Let's begin with a nanobody of 121 residues and the way it sits on its target, an antitoxin SocA-like Panacea domain-containing protein. Every structure and binding outcome here is computed, not measured.

Target sequence: MANNRVYPLWLVNTFLDKYGANGDISHMKAQKLAYLTHGHWLQTHDEPFLSENPQVWTYGPVFSTLYQDLKDYRNEIISHPVVFAFDDDPENPTRVTDPEIVSVVEKVWKKYGKCSGTSLSDLTHAPNSPWSEMAKKYNYRVPKGLEIPVDLIKKHYRTQVPSLD

Starting nanobody: QVQLVESGGGSVQAGGSLRLSCAASGVTLSEKAMGWFRQAPGKQREFVAAIIYEGGVTYYADSVKGRFTITRDNAKNTMYLQMDSLKPEDTAVYYCNAKDYSSREPRYDYWGQGTQVTVSS

Numbering runs sequentially along each chain, not by an antibody scheme. The target's Phe86 nestles among the nanobody's Ala33, Phe37, Phe47, Ala50, Ile52 and Lys99. From CDR2, Tyr53 lies against a target helix, while Tyr59 meets target Tyr7 and Phe84. CDR3 supplies polar contacts to target Asp69, Asp72 and Glu76, and to the backbone just before Phe86. This design is our first running best.

## Mutant 1: Y53R, R104K, R107P

Nanobody Tyr53 rests on target Thr65, Gln68 and Asp69, hydrogen-bonding to the last. Our Arg104 forms a salt bridge with target Glu76, and our Arg107 bonds to the backbone of target Phe84 and Ala85. This variant, modelled in complex with the target, is seemingly a much weaker binder. No reliable pose emerges, perhaps because three attachment points change at once.

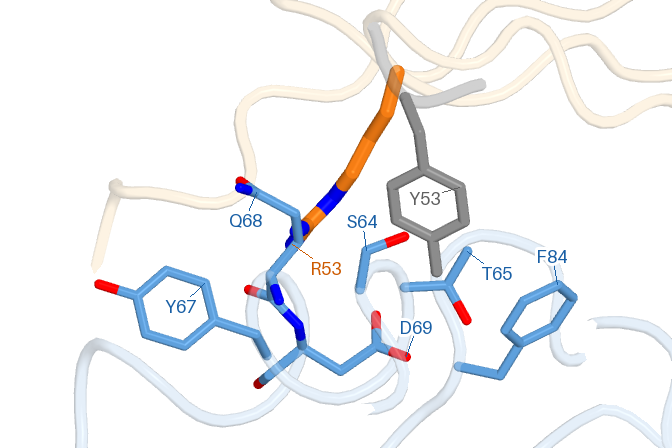
Y53R laid onto the earlier pose near target Thr65, Gln68 and Asp69, with the old side chain gray, the new one orange and target residues blue. Throughout, dashed lines are the polar contacts of just the one model drawn; the text goes by what most predictions agree on, which may be fewer bonds.

## Mutant 2: I52P, Y53H, N97Y

Along with Tyr53, we change nanobody Ile52, which contacts target Phe84 and Phe86, and nanobody Asn97, which grazes that same Phe86. The predicted outcome for engagement of the target is a loss. The placement is uncertain, though proline may distort CDR2, and histidine offers less surface than tyrosine.

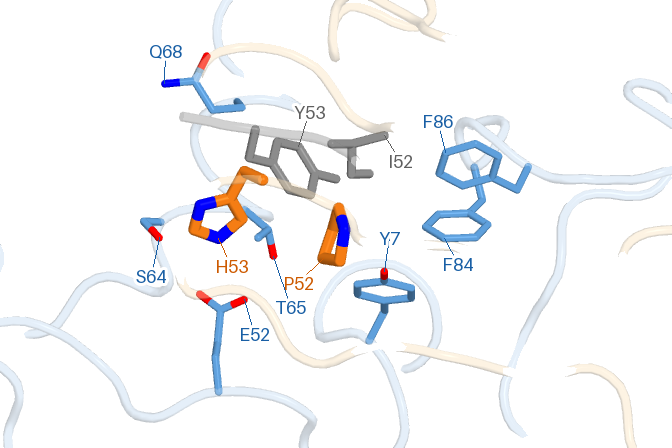
Y53H and I52P, with target Thr65, Gln68, Phe84 and Phe86.

## Mutant 3: Y59P

Now a single mutation, at the nanobody tyrosine that leans on target Tyr7 and Phe84. The model suggests that Y59P leaves affinity lower than before. We have no trustworthy pose, but proline removes both an aromatic ring and a backbone hydrogen-bond donor, and either could matter.

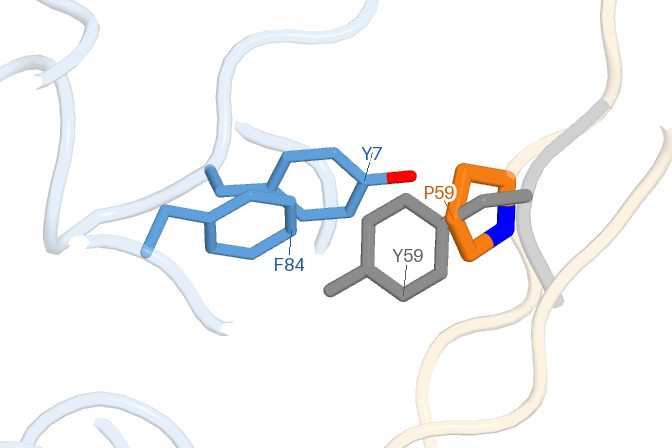
Y59P beside target Tyr7 and Phe84.

## Mutant 4: Y101K, S102V, R107F

Turning to CDR3, Tyr101 brushes target Gln68, Ser102 hydrogen-bonds to target Asp72, and Arg107 holds the target backbone. Modelled with the target, this mutant appears to bind more weakly, and its position is unclear. Valine lacks serine's hydroxyl, which is one possible cause.

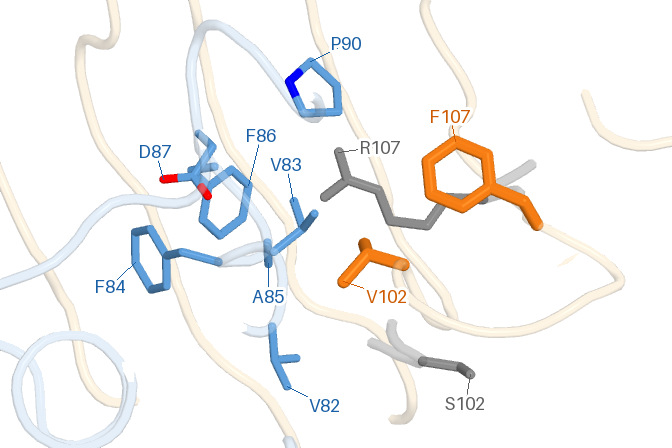
R107F and S102V, with the target loop from Val82 to Asp87.

## Mutant 5: Y53I, S102A, R104D

Nanobody Tyr53 hydrogen-bonds to target Asp69, our Ser102 to target Asp72, and our Arg104 pairs with target Glu76. The computed outcome of replacing all three is a large loss, with no dependable pose. Plausibly, removing two hydroxyls and bringing a negative charge to an acidic patch both hurt.

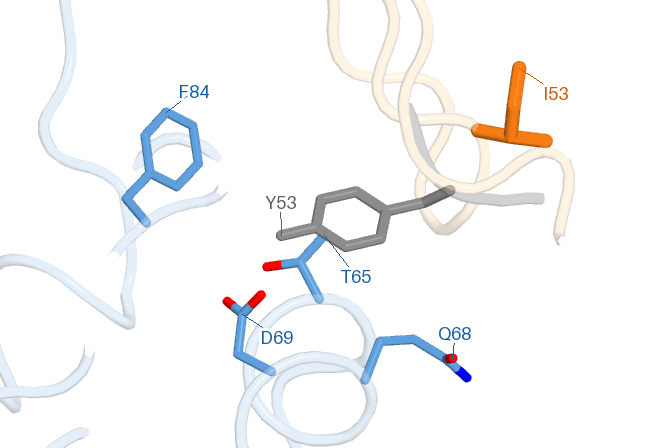
Y53I overlaid on the earlier pose, with target Thr65, Gln68, Asp69 and Phe84.

## Mutant 6: Y101K, R104K, R107F

Again we change nanobody Tyr101, near target Gln68, and Arg107, our link to the target backbone. This time the third site is our Arg104, which contacts target Asp72, Tyr73 and Glu76. The model suggests that these mutations leave affinity higher than before, so they become part of the running best.

The pose shifts. Our Lys104 keeps the packing and salt bridge but loses arginine's hydrogen bond to the target backbone. Our Phe107 lies against target Ala85, and our Lys101 skims target Asp69, Asp72, Val82 and Val83. Target Tyr7 trades our Tyr59 for our Ile52, and our Ser103 gains a backbone hydrogen bond to target Asp72. Since mutant 4 shares two mutations, the difference lies in keeping Ser102, introducing Lys104, or both.

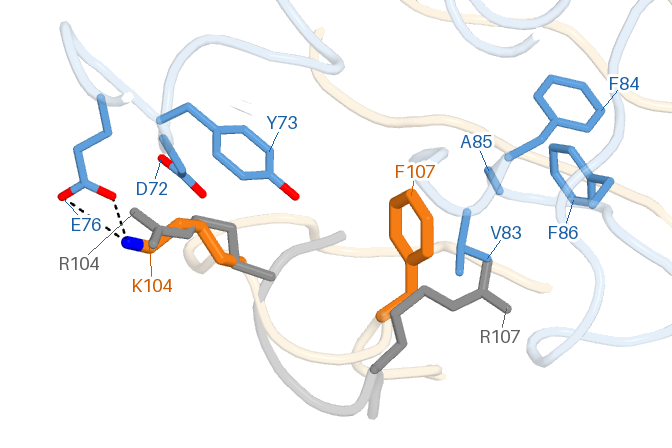
R104K and R107F, with target Asp72, Tyr73, Glu76 and Ala85.

## Mutant 7: A33P, E54S, E105N

On the nanobody, Ala33 lines the pocket for target Phe86, Glu54 just reaches target Lys144, and Glu105 has no consistent partner. In the modelled complex, this mutant is seemingly a far weaker binder. It cannot be placed reliably, so a pocket disturbed by proline is only a guess.

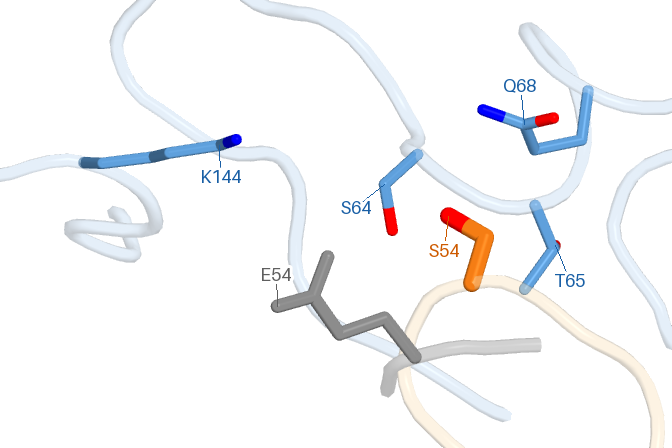
E54S, with target Ser64, Thr65, Gln68 and Lys144.

## Mutant 8: G35Y, Y53L, F107W

Nanobody Gly35 lightly touches target Phe86, our Tyr53 lies on the target helix, and our Phe107 meets target Ala85. The predicted result for engagement is a large loss, without a clear pose. Tyrosine might crowd the pocket, while leucine cannot hydrogen-bond to target Asp69 as Tyr53 does.

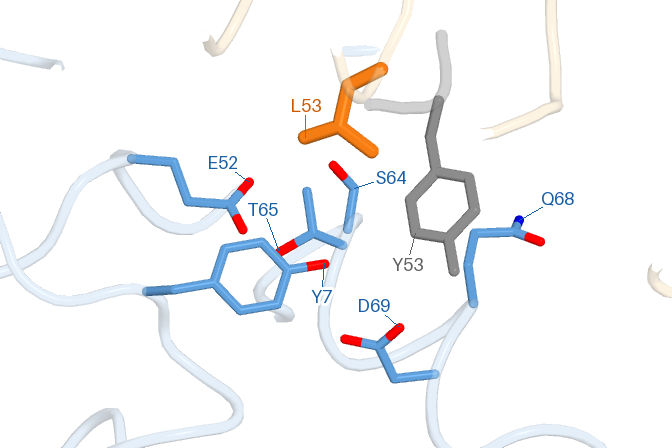
Y53L placed on the earlier pose, with target Thr65, Gln68 and Asp69.

## Mutant 9: G55A

Gly55, in CDR2, makes no lasting contact with the target, and we add just a methyl group. The model suggests that G55A leaves affinity much higher than before, and we carry it forward.

Ala55 grazes target Glu52, Ser64 and Thr65, and our Val57 now settles against that threonine. Such modest contacts hardly explain so large a change. Alanine may also steady the loop, since it allows fewer backbone conformations than glycine.

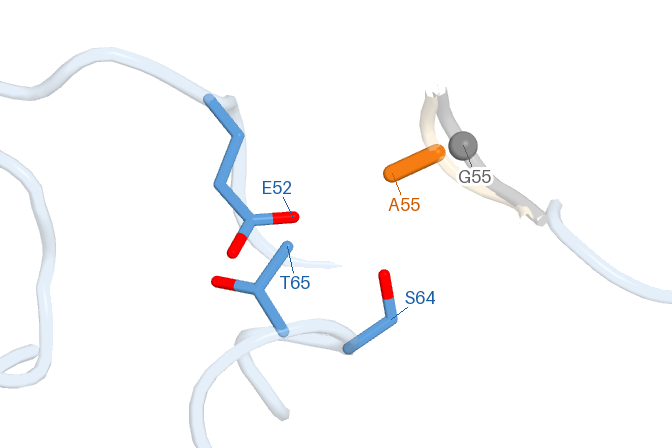
G55A beside target Glu52, Ser64 and Thr65.

## Mutant 10: I52V

Here we take a methyl group from nanobody Ile52, which spans target Tyr7, Phe84 and Phe86. The I52V variant, modelled on the target, is seemingly a weaker binder. Valine keeps two of those rings but loses Phe84, and our Val57 comes off target Thr65. Isoleucine's extra reach probably helps fill this aromatic cluster.

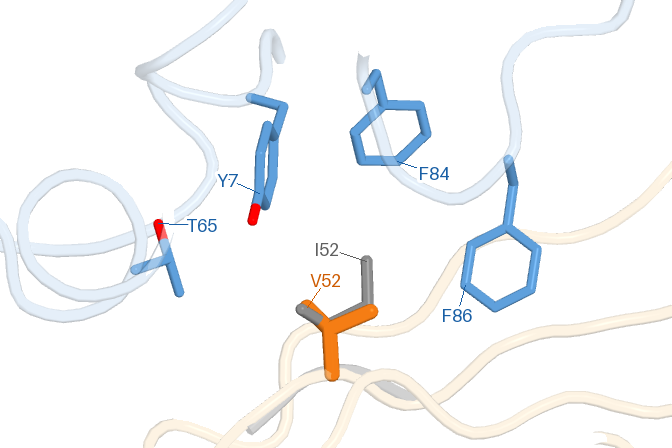
I52V, with target Tyr7, Thr65, Phe84 and Phe86.

## Mutant 11: A33P, E54S, E105N

The mutations of mutant 7 return, now alongside Ala55. Beforehand, our Ala33 still meets target Phe86, our Glu54 skims target Lys144, and our Glu105 lacks a steady partner. The computed outcome is again a large loss with no reliable pose. Ala55 apparently cannot compensate.

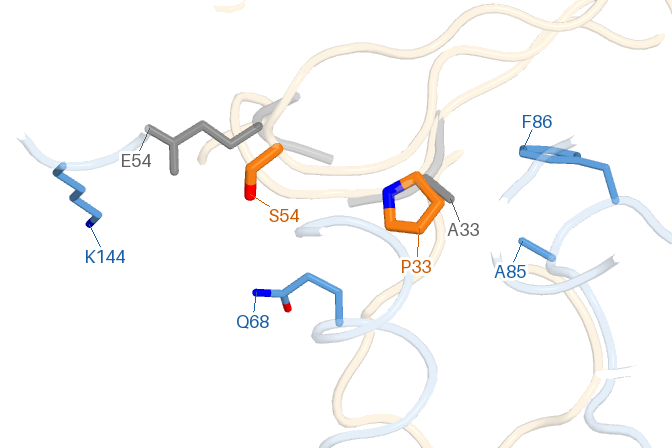
A33P and E54S superimposed on the earlier pose, with target Gln68, Ala85, Phe86 and Lys144.

## Mutant 12: L29I, A33P, S103G

Nanobody Leu29 has no regular target contact, our Ala33 borders target Phe86, and our Ser103 only brushes target Asp72. The model puts this mutant's affinity far below the running best.

This time we can inspect a pose. Our Pro33 contacts target Ala85 and Phe86, the other two sites behave as before, and our Lys101 loses a hydrogen bond to the backbone of target Asp69. Every mutant with A33P has fared badly, suggesting that proline strains this region even while touching the target.

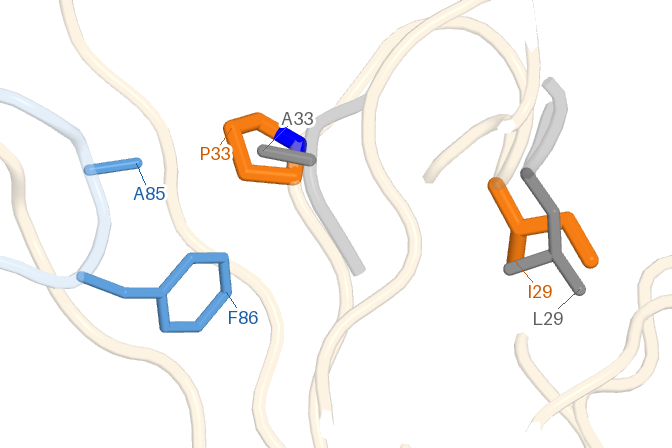
A33P and L29I, with target Ala85 and Phe86.

## Mutant 13: A50I, Y53H, V57H

All three sites are in CDR2: Ala50 against target Phe86, Tyr53 on the target helix, and Val57 against target Tyr7 and Thr65. As modelled, this variant looks like a much weaker binder, with no settled placement. Isoleucine may overfill the pocket, and the more polar histidines may pack less well.

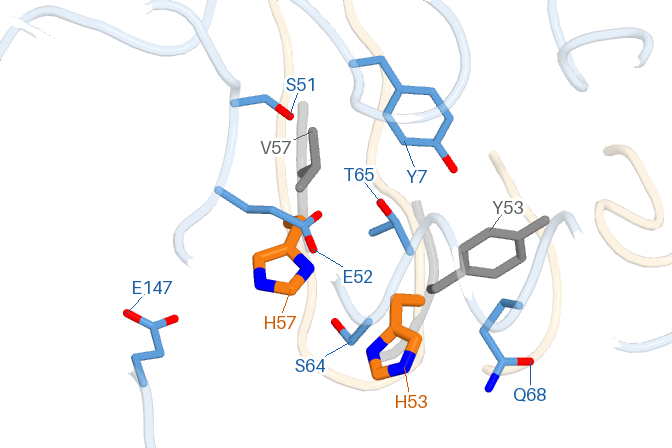
Y53H and V57H, with target Tyr7, Ser51, Thr65 and Gln68.

## Mutant 14: L29I, S103G, E105N

Of these nanobody residues, Leu29 and Glu105 have no stable target contact, and Ser103 skims target Asp72. The predicted outcome for engagement is an improvement, and all three mutations join the running best.

Contacts at those sites stay the same, though our Val57 picks up target Ser51, so the structure explains little. Removing a negative charge near an acidic surface might help. Notice that two of these mutations also appear in mutant 12, which deepens our suspicion of A33P.

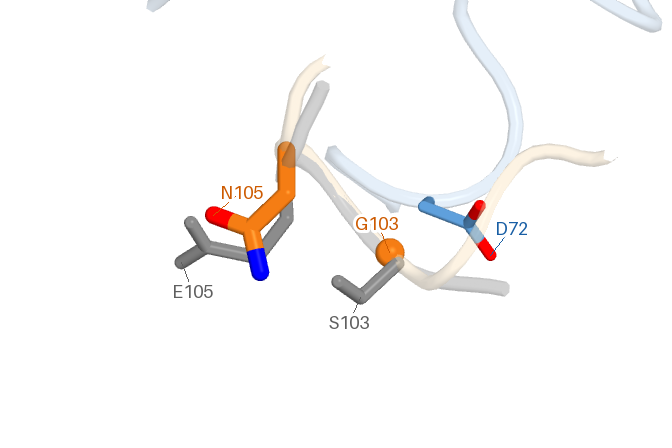
S103G and E105N, with target Asp72.

## Mutant 15: A50E, A55L, F107Y

Nanobody Ala50 touches target Phe86, our Ala55 sits lightly by target Glu52, Ser64 and Thr65, and our Phe107 rests on target Ala85. The model suggests that these mutations leave affinity far lower, and it offers no credible pose. A charge in the hydrophobic pocket is a likely cost, and leucine may be too large for its site.

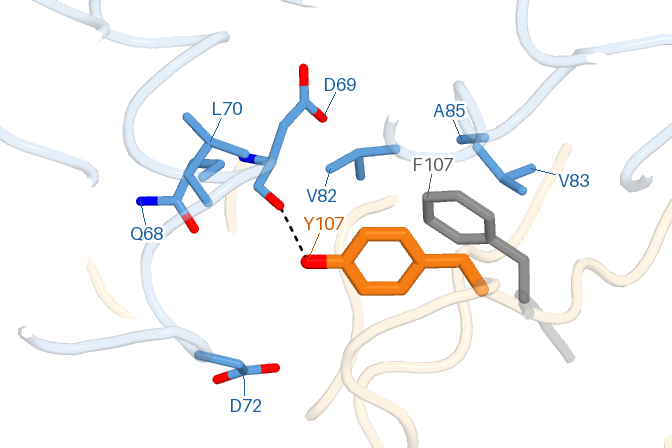
F107Y, with target Asp72, Val82, Val83 and Ala85.

## Mutant 16: V57I

Nanobody Val57 now contacts target Tyr7, Ser51 and Thr65. The V57I variant, modelled in the complex, seems about the same as a binder, so the running best keeps valine. Isoleucine meets target Ser51 and Glu52, apparently a roughly even trade.

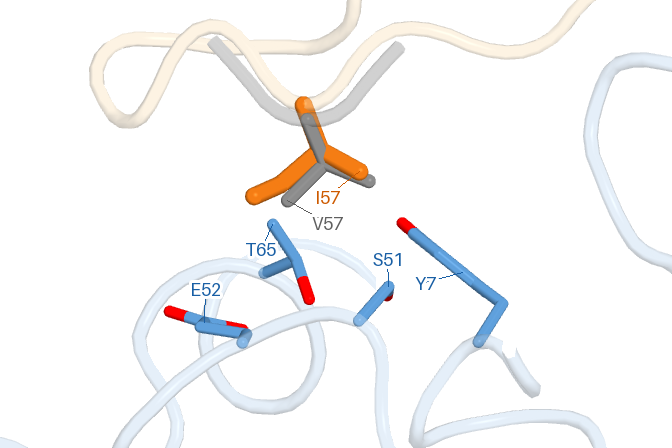
V57I, with target Tyr7, Ser51, Glu52 and Thr65.

## Mutant 17: Y53I, A55L, G103E

Nanobody Tyr53 covers target Thr65, Gln68 and Asp69, our Ala55 grazes the neighbouring surface, and our Gly103 brushes target Asp72. The computed outcome for engagement is a large loss. With the pose unresolved, we can only suspect the missing tyrosine, crowding by leucine, or repulsion between glutamate and target Asp72.

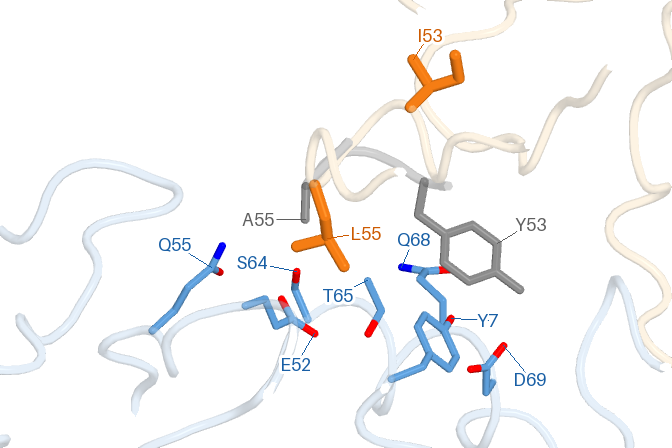
Y53I and A55L laid onto the earlier pose, with target Glu52, Ser64, Thr65, Gln68 and Asp69.

## What this target wants

The best design overall is mutant 14, predicted to bind far better than the start, with a confidently modelled interface. It carries L29I, G55A, Y101K, S103G, R104K, E105N and R107F.

Final nanobody: QVQLVESGGGSVQAGGSLRLSCAASGVTISEKAMGWFRQAPGKQREFVAAIIYEAGVTYYADSVKGRFTITRDNAKNTMYLQMDSLKPEDTAVYYCNAKDKSGKNPFYDYWGQGTQVTVSS

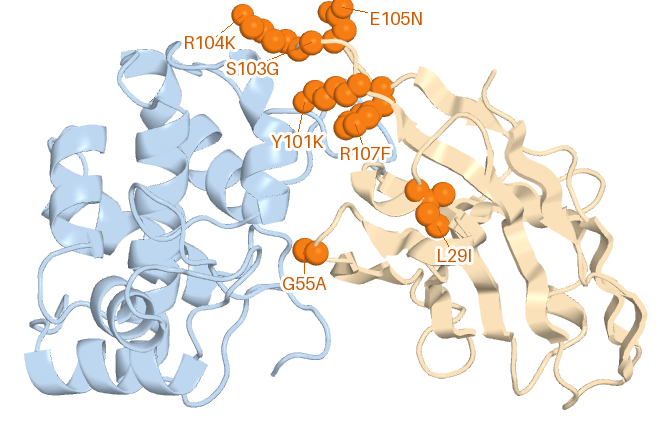
The whole final complex, with the target pale blue, the nanobody pale orange and side chains that differ from the start as orange spheres.

So what do the predictions favor? First, an intact pocket for target Phe86, built from the nanobody's small Ala33 and Ala50, aromatic Phe37 and Phe47, and Ile52 and Lys99. At nanobody position 52, isoleucine is preferred even to valine.

Second, they favor a closely fitting CDR2. That means Tyr53 lying on the helix and hydrogen-bonding to target Asp69, alanine over glycine at 55, valine or isoleucine at 57, and Tyr59, which ends up against target Trp10. G55A is the only gain we can assign to one mutation.

Third, they favor a CDR3 with positive Lys104 facing target Tyr73 and Glu76, and hydrophobic Phe107 on target Ala85, although those residues arrive together.

The predictions argue against proline at nanobody position 59, and probably at 33. Less certainly, since the evidence comes from combined mutations, they also disfavor replacing Tyr53, placing large side chains at 35, 50 or 55, and putting acidic ones at 50, 103 or 104.